# Mutating a nanobody against ureidoglycolate hydrolase

The target is a bacterial ureidoglycolate hydrolase, an enzyme of purine breakdown.

Target sequence: MKTIKAVPITKEGFAPFGRYVNLLEIPARVSEDFTAHSTPGELVDEPMNLGITACKAAAQFDSISMERHMLTEEPQFCGDGAMVLTVADSDPDTCPKEEDVRAFIMRPGDVAVVAKGIWHDANHGVDKDTYYYFLATNKEPDNLREIEWVEIQPGPVRVNVKEEE

Starting nanobody sequence: ELQLVESGGGLVQAGGSLTVSCAASGDVSKILLMGWSRQAPGKERELVAEITRKGLTNYADTVKGRFTISRDNAKNTLYLQMNSLKPEDTAMYYCAADTRSREEDPQRHWGQGTQVTVSG

Here is the predicted structure of the unmutated complex.
């Protein structure tokens, strides 16, 4: 079983899988009662629905299968804790390949925009159970296509979230 | 470099049919999704139809049942068969291709467009 280590998300490291921004690194608008950071332009160029997903903490997990969305990008960002985003840039028309699987630790303030066609697995919390928000277009075929989860080939990938103990 | 060239536009009577096509050349292996958008005078560009390499399609409600998108992967050519045309379909029709993501740069590429005019 191939084993990988989850690493802090960076613009360079995430570039094969989509776009990345740290909102807290954008210059703030400051007031007595608040500090606000916003992207200078649109994060996405299509109307998007907002969702929320709860995920369980794991110090280690096995990524067995992945899905991808051909018709929507998927911005993701943390709720109250850090999470692991597991992705692969394998050909979307075949299957995710274990050699292409990467895992990124995201923290509140990080925004990952998963690109169309990029394989991704369910997220896991780092230190505790947590949740995250996502945006996606509402273009899914209703009755002609199920959400397709495809097994990683030639086998699952074990993801280590924390340093070895 | 990826290039998209549309053709087949023209004048057609209401109720008529027309096929527009888009030939892709250059870095075509990177293409994941192709589609058609249109822009009528004084309006914003709007999505008409899109299709993936394996034939998954999506259509705007305003054209569903009247327009059919298809692609010939061997020729790297995208087609839009437009039936039951209405004057409201008059617009410049643009071919678009989405490639694999590679950073913050736009992954979408556009052709120069082909005019479709539906009279009377």
């Amino acid at each position: 079983m191939k084993t990988i280590k989850a690493v802090p998300i960076t613009k360079e490291g995430f570039a094969p899988f989509g776009r990345y921004v740290n909102l807290l690194e954008i210059p703030a608008r400051v007031s007595e009662d608040f500090t606000a950071h916003s992207t200078p332009g649109e994060l996405v160029d299509e109307p998007m629905n907002l969702g929320i997903t709860a995920c369980k903490a794991a110090a280690q997990f096995d990524s067995i299968s992945m899905e991808r969305h051909m018709l929507t990008e998927e911005p993701q960002f943390c709720g109250d804790g850090a999470m692991v985003l597991t992705v692969a840039d394998s050909d979307p028309d075949t299957c995710p390949k274990e050699e292409d699987v990467r895992a990124f630790i995201m923290r509140p303030g990080d925004v990952a925009v998963v690109a169309k066609g990029i394989w991704h697995d369910a997220n896991h919390g780092v230190d505790k159970d947590t949740y995250y928000y996502f945006l996606a277009t509402n273009k899914e075929p209703d009755n002609l296509r199920e959400i397709e989860w495809v097994e990683i080939q030639p086998g699952p990938v074990r993801v280590n979230v924390k340093e070895e103990e | 470099e990826l290039q998209l060239v549309e053709s087949g536009g023209g004048l057609v009577q209401a109720g008529g049919s027309l096929t527009v096509s888009c030939a892709a050349s250059g870095d075509v292996s990177k293409i994941l999704l192709m589609g058609w958008s249109r822009q009528a005078p004084g309006k914003e560009r709007e999505l008409v139809a899109e299709i993936t390499r394996k034939g998954l399609t999506n259509y705007a409600d305003t054209v569903k049942g009247r327009f059919t998108i298809s692609r010939d992967n061997a020729k790297n050519t995208l087609y839009l068969q437009m039936n039951s045309l209405k004057p409201e379909d008059t617009a410049m029709y643009y071919c678009a291709a989405d490639t694999r993501s590679r950073e913050e740069d736009p992954q979408r590429h556009w052709g120069q467009g082909t005019q479709v005019t539906v009279s009377g």

The site consists mostly of loops. On the target, an acidic stretch containing Asp89, Asp91 and Asp93 is accompanied by the nonpolar Met70 and Leu71 and the basic Lys116 and Lys139. Residues are numbered sequentially along each chain, rather than by an antibody convention. All structures and binding outcomes here are computed, not measured.

## R100G/R102Y

The first mutant replaces two arginines in the binder's CDR3. Arg100 grazes the target from Asp89 to Pro92, and Arg102 brushes target Ala15. Predicted affinity falls, and the mutant cannot be placed reliably on the target. Losing positive charge near an acidic loop may be responsible, although the two mutations cannot be judged separately.

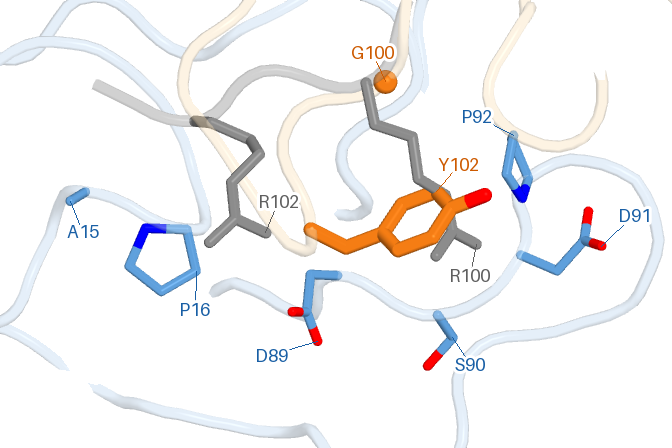
R100G/R102Y is laid onto the earlier pose near target Ala15 and Asp89 to Pro92, with old side chains gray, new ones orange and target residues blue. Throughout, dashed lines are the polar contacts of just the one model drawn; the text follows the consensus of the predictions, so the two can differ.

## R53Y/K54N

In CDR2, binder Arg53 forms salt bridges with target Asp91 and Asp93, while Lys54 rests against Asp93 and hydrogen-bonds to its backbone. With tyrosine and asparagine in their places, predicted affinity falls. The new contacts are uncertain, but neither neutral side chain can form a salt bridge, which probably matters beside this loop.

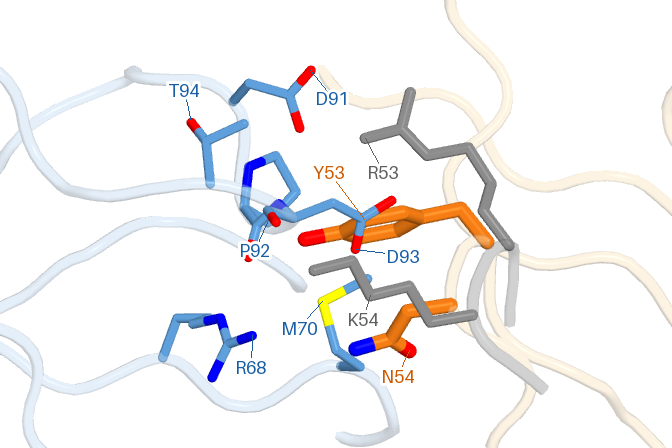
R53Y/K54N is overlaid on the earlier pose beside target Met70 and Asp91 to Thr94.

## K54T

This mutant changes only binder Lys54, the neighbor of target Asp93. Predicted affinity falls, and no dependable binding geometry emerges. The lysine evidently matters even with Arg53 present, perhaps because threonine lacks both its reach and its charge.

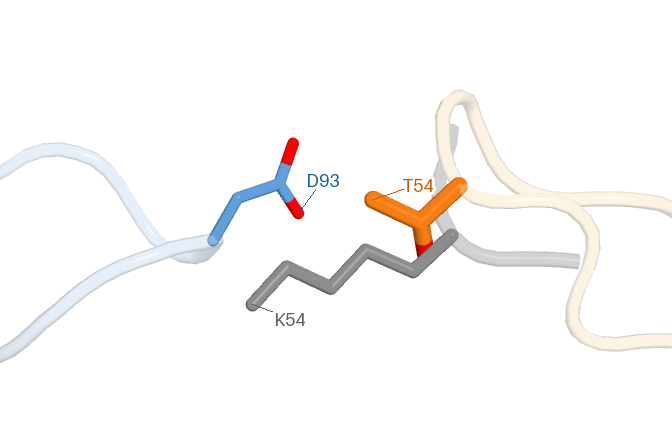
K54T is shown with target Asp93.

## R100N/E103D

Binder Arg100, at the edge of the target's acidic loop, becomes asparagine, and Glu103, which has no consistent partner, becomes aspartate. The result is a fall in predicted affinity and an unresolved pose. Arg100 is the likelier cause, since E103D preserves charge, but this pair does not isolate it.

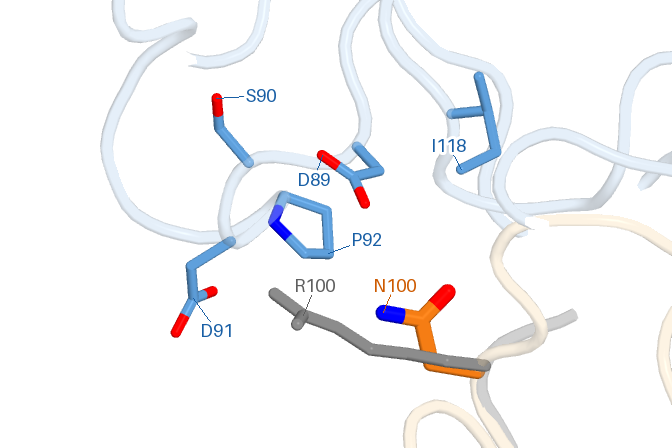
R100N is laid onto the earlier pose near target Asp89 to Pro92 and Ile118.

## E50R/L56N

Binder Glu50 pairs with target Lys139 and lies against Leu71, while binder Leu56 contacts target Leu71 and Pro141. Predicted affinity falls when they become arginine and asparagine. The model gives no trustworthy placement. Plausibly, arginine repels Lys139, and polar asparagine covers the nonpolar patch poorly.

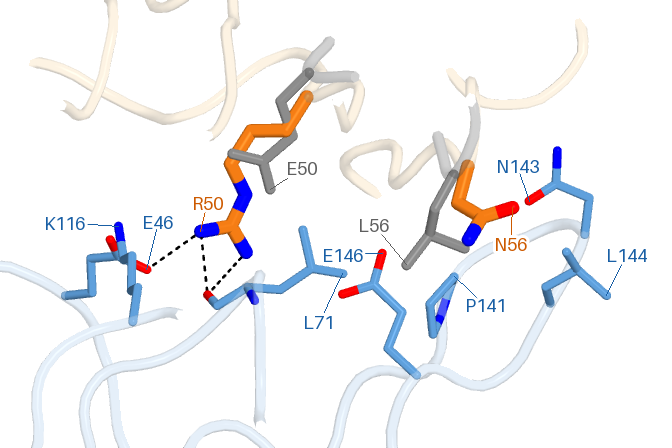
E50R/L56N is shown among target Glu46, Leu71, Lys116 and Pro141.

## R53Q/K54N

Here glutamine and asparagine replace the binder's Arg53 and Lys54, which together engage target Asp91 and Asp93. Predicted affinity falls, leaving the pose in doubt. Both amides can donate hydrogen bonds, so polarity alone seems an inadequate substitute for this pair of long, charged side chains.

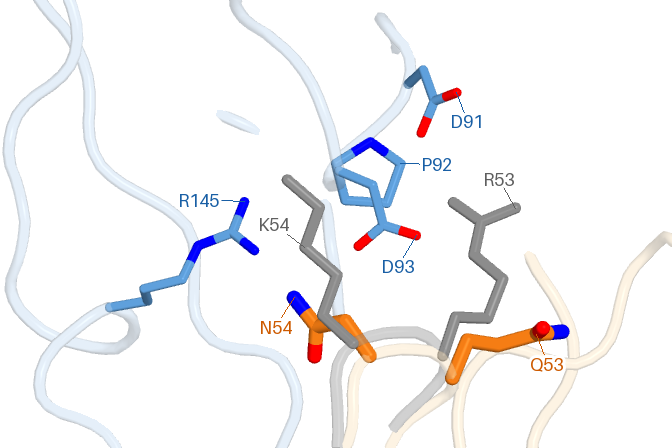
R53Q/K54N appears beside target Asp91, Pro92, Asp93 and Arg145.

## R53L

Leucine replaces binder Arg53, the partner of target Asp91 and Asp93, while Lys54 stays. This single mutation lowers predicted affinity. Its contacts cannot be assigned, but a hydrocarbon offers nothing to two carboxylates, so the missing salt bridges are the probable cost.

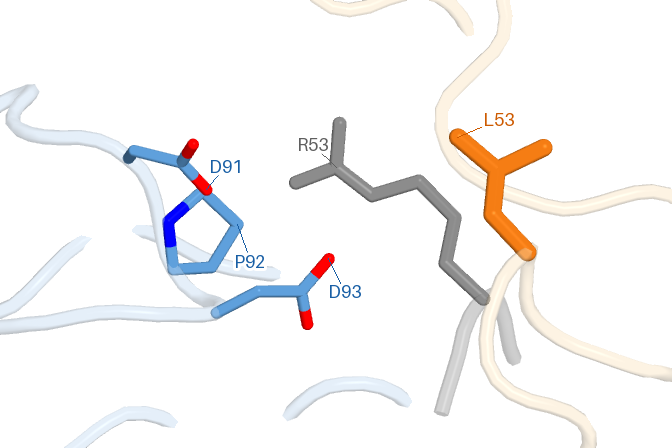
R53L is shown with target Asp91, Pro92 and Asp93.

## N58Y

Binder Asn58 in CDR2 makes only glancing contact with target Leu71 and Lys139. With tyrosine here, predicted affinity rises, and this mutant becomes the best design so far. Tyr58 lies against Lys139, probably because its broad ring reaches the lysine's hydrocarbon stem better than asparagine can. The gain comes even though binder Glu50 loses its packing against target Leu71 and now sits near the like-charged target Glu46.

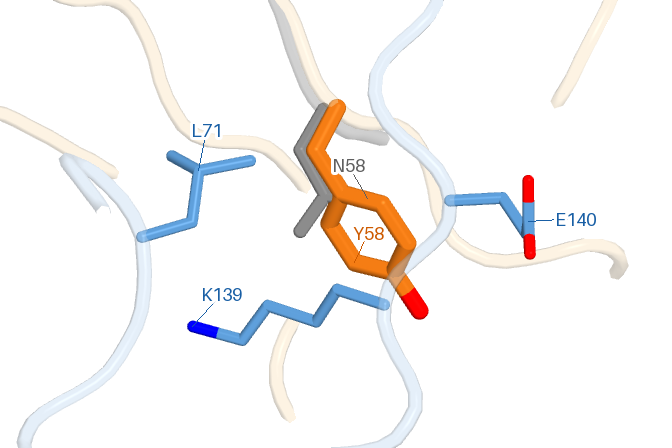
N58Y is shown with target Leu71, Lys139 and Glu140.

## Y58M/D98S

Starting from the N58Y design, methionine replaces the ring resting on target Lys139, and serine replaces binder Asp98, which forms a salt bridge with target Lys116. Predicted affinity falls sharply, and the complex has no well-defined arrangement. The loss of the ring, the charge pair or both could explain this.

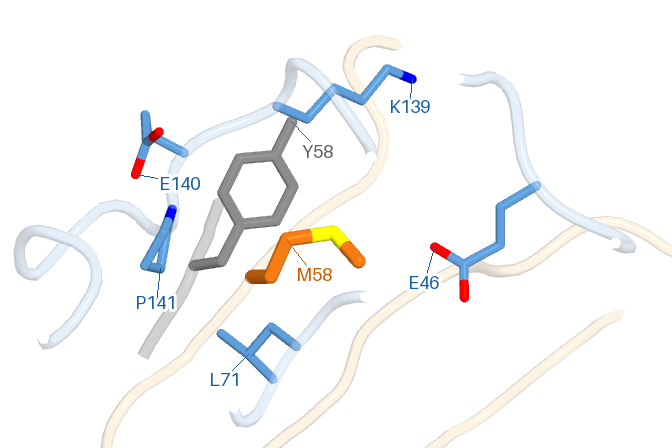
Y58M appears among target Glu46, Leu71 and Lys139 to Pro141.

## E50D

Binder Glu50 bridges to target Lys139 but lies close to target Glu46. Shortening it to aspartate lowers predicted affinity. Asp50 keeps the salt bridge and avoids Glu46, so its own contacts do not explain the decline. Binder Leu56 loses contact with target Glu146, which suggests that the shorter side chain may require an adjustment elsewhere in CDR2.

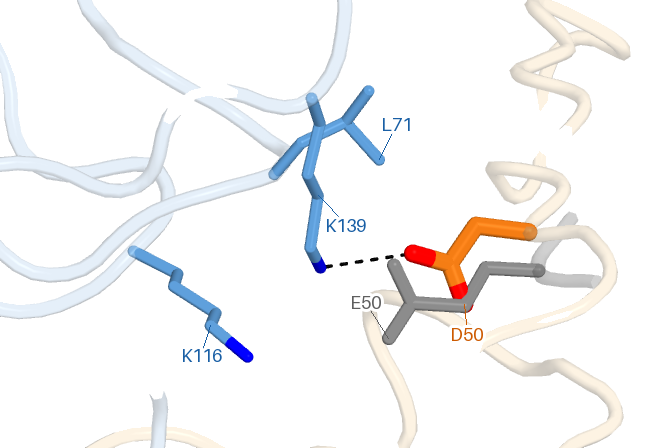
E50D is shown with target Leu71, Lys116 and Lys139.

## R102E/E104Q

In the best design so far, binder Arg102 lies against target Ala15 and Pro16 and pairs with Asp89, while binder Glu104 packs and pairs with target Lys11. Reversing the first charge and neutralizing the second makes predicted affinity fall. Glu102 only skims Ala15, and Gln104 still touches Lys11 but without a salt bridge. Either lost charge pair could contribute.

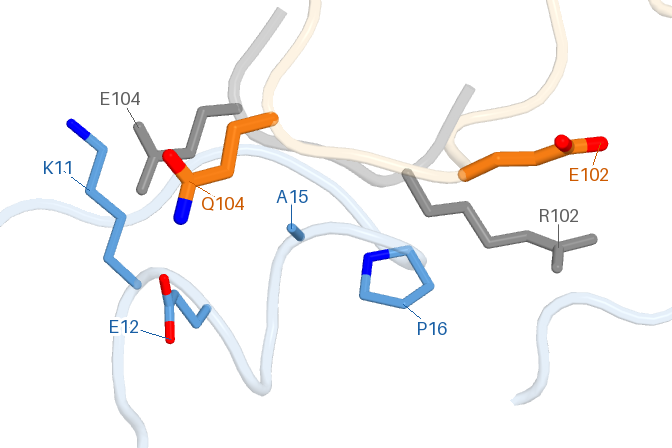
R102E/E104Q is shown near target Lys11, Glu12, Ala15 and Pro16, with the old binder laid onto the new pose.

## R53N/L56N

Asparagine replaces both binder Arg53, paired with target Asp91 and Asp93, and binder Leu56, now nestled against target Leu71, Pro141, Asn143 and Glu146. Predicted affinity falls steeply, with no credible pose to inspect. The likely explanation is that CDR2 gives up a charged anchor and a nonpolar one together.

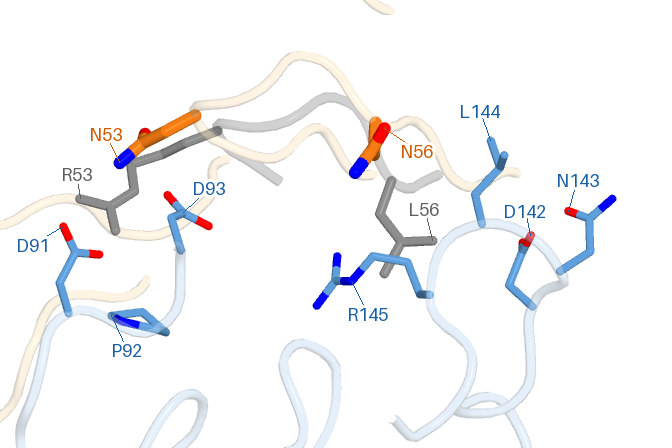
R53N/L56N appears with target Asp91 to Asp93 and Asp142 to Arg145.

## T57A

Binder Thr57 hydrogen-bonds to target Asp142, in part from backbone to backbone. Predicted affinity is essentially unchanged with alanine, and the mutation is not carried forward. Ala57 has no lasting target contact, and binder Arg102 leaves target Pro16. These interactions apparently add little, perhaps because water can replace the hydrogen bonds.

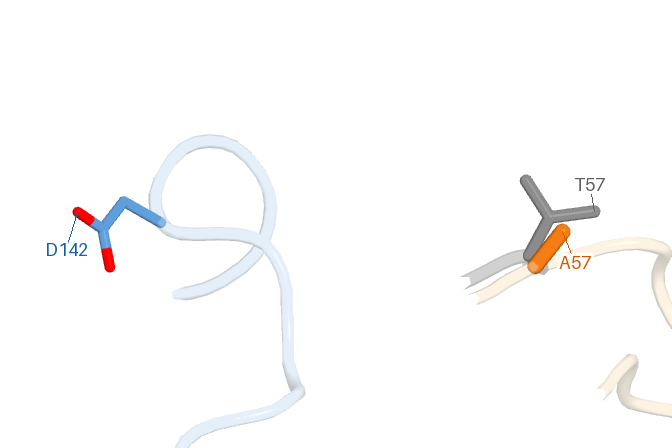
T57A is shown with target Asp142.

## T57D/D105G

Binder Thr57, the partner of target Asp142, now becomes aspartate, while CDR3 Asp105, which has no stable contact, becomes glycine. Predicted affinity rises, and both mutations join N58Y in the best design so far.

The new residues touch the target only lightly, Asp57 at Leu71 and Gly105 at Ala15 and Pro16. However, the pose shifts. Binder Arg100 now lies against target Asp89 and hydrogen-bonds to the backbones of Ser90 and Gly117. Meanwhile, binder Leu56 releases target Asn143 and Glu146, and binder Arg102 releases target Pro16. The benefit may therefore be indirect, through better seating of CDR3, and neither mutation can be credited alone.

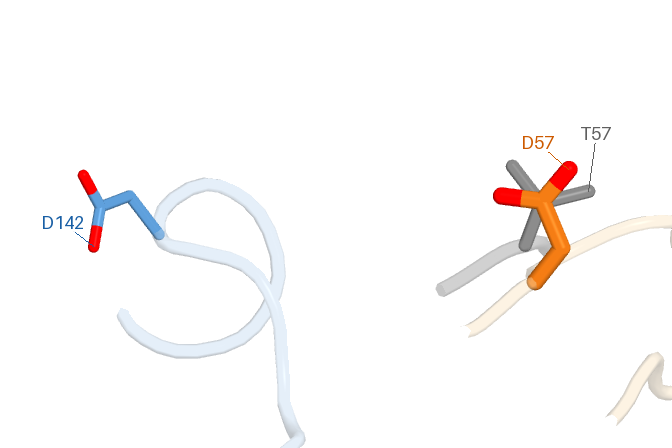
T57D is shown with target Asp142.

## R100W/R102S

Binder Arg100 now combines its backbone hydrogen bonds with packing against target Asp89 and Ile118, and binder Arg102 bridges to target Asp89 and Asp100. Substituting tryptophan and serine brings a large fall in predicted affinity, and the binding mode becomes uncertain. Tryptophan probably cannot reproduce arginine's fan of hydrogen bonds, and serine cannot form salt bridges.

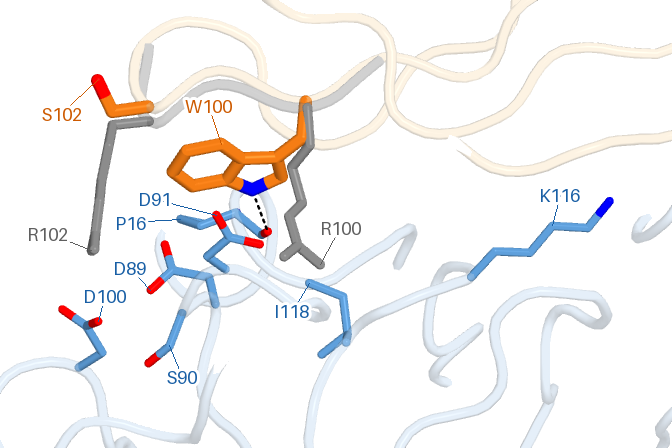
R100W/R102S appears among target Asp89, Ser90, Asp100, Lys116 and Ile118.

## R102K/R108K

Two binder arginines become lysines. Arg102 pairs with target Asp89 and Asp100, while Arg108 pairs with target Asp45 near the like-charged Lys116. Predicted affinity rises, making this the best design so far.

Both lysines retain these charge interactions, and Lys102 also packs against Asp89 as binder Arg100 gives up that contact. Binder Leu56 regains target Asn143 and Glu146. Lysine's smaller charged tip may fit more easily, though which position benefits is unknown.

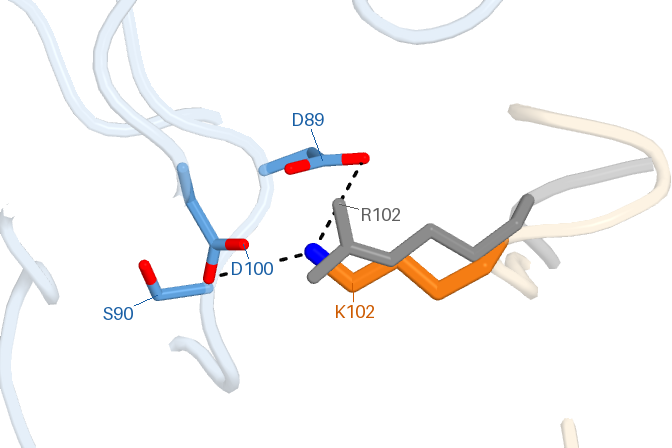
R102K is shown with target Asp89, Ser90 and Asp100.

## P106M

Binder Pro106 sits against target Pro16 and Ala115. With methionine, predicted affinity falls, so proline stays. Met106 keeps only the Ala115 contact, while binder Leu56 trades target Asn143 for Pro141. Proline's compact ring probably suits this surface and may also steady CDR3.

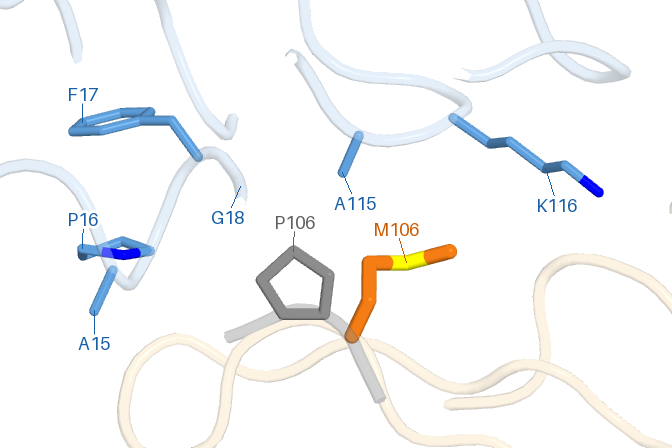
P106M appears beside target Ala15 to Gly18, Ala115 and Lys116.

## T57D/N58Y/R102K/D105G/R108K

The best design overall carries these five mutations. Its predicted affinity is far above that of the start, and its interface is modeled with confidence.

Final sequence: ELQLVESGGGLVQAGGSLTVSCAASGDVSKILLMGWSRQAPGKERELVAEITRKGLDYYADTVKGRFTISRDNAKNTLYLQMNSLKPEDTAMYYCAADTRSKEEGPQKHWGQGTQVTVSG

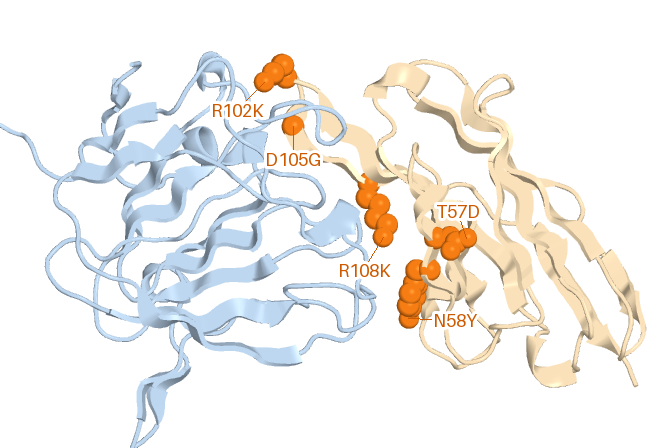
The whole final complex shows the target in pale blue and the binder in pale orange, with side chains that differ from the start as orange spheres.

## What this target wants from a binder

The predictions favor long, positively charged side chains facing the target's acidic loop. Binder Arg53 pairs with target Asp91 and Asp93, with Lys54 alongside, and binder Lys102 pairs with target Asp89 and Asp100. Binder Arg100 hydrogen-bonds to the target backbone at Ser90, Lys116 and Gly117. Elsewhere, binder Lys108 pairs with target Asp45.

Facing target Lys116 and Lys139, the preferred residue is an acid with the reach of binder Glu50. Packing comes from binder Tyr58 against target Lys139, Leu56 against target Leu71, and Pro106 against target Pro16 and Ala115. Binder Asp57 and Gly105 are favored as a pair, despite making little contact.

The predictions argue against neutralizing binder positions 53 or 54, shortening Glu50, or exchanging Pro106 for methionine. On the less direct evidence of double mutants, they also discourage removing positive charge at 100 or 102, reversing the charge at 50, placing asparagine at 56, and giving up Tyr58 and Asp98 together.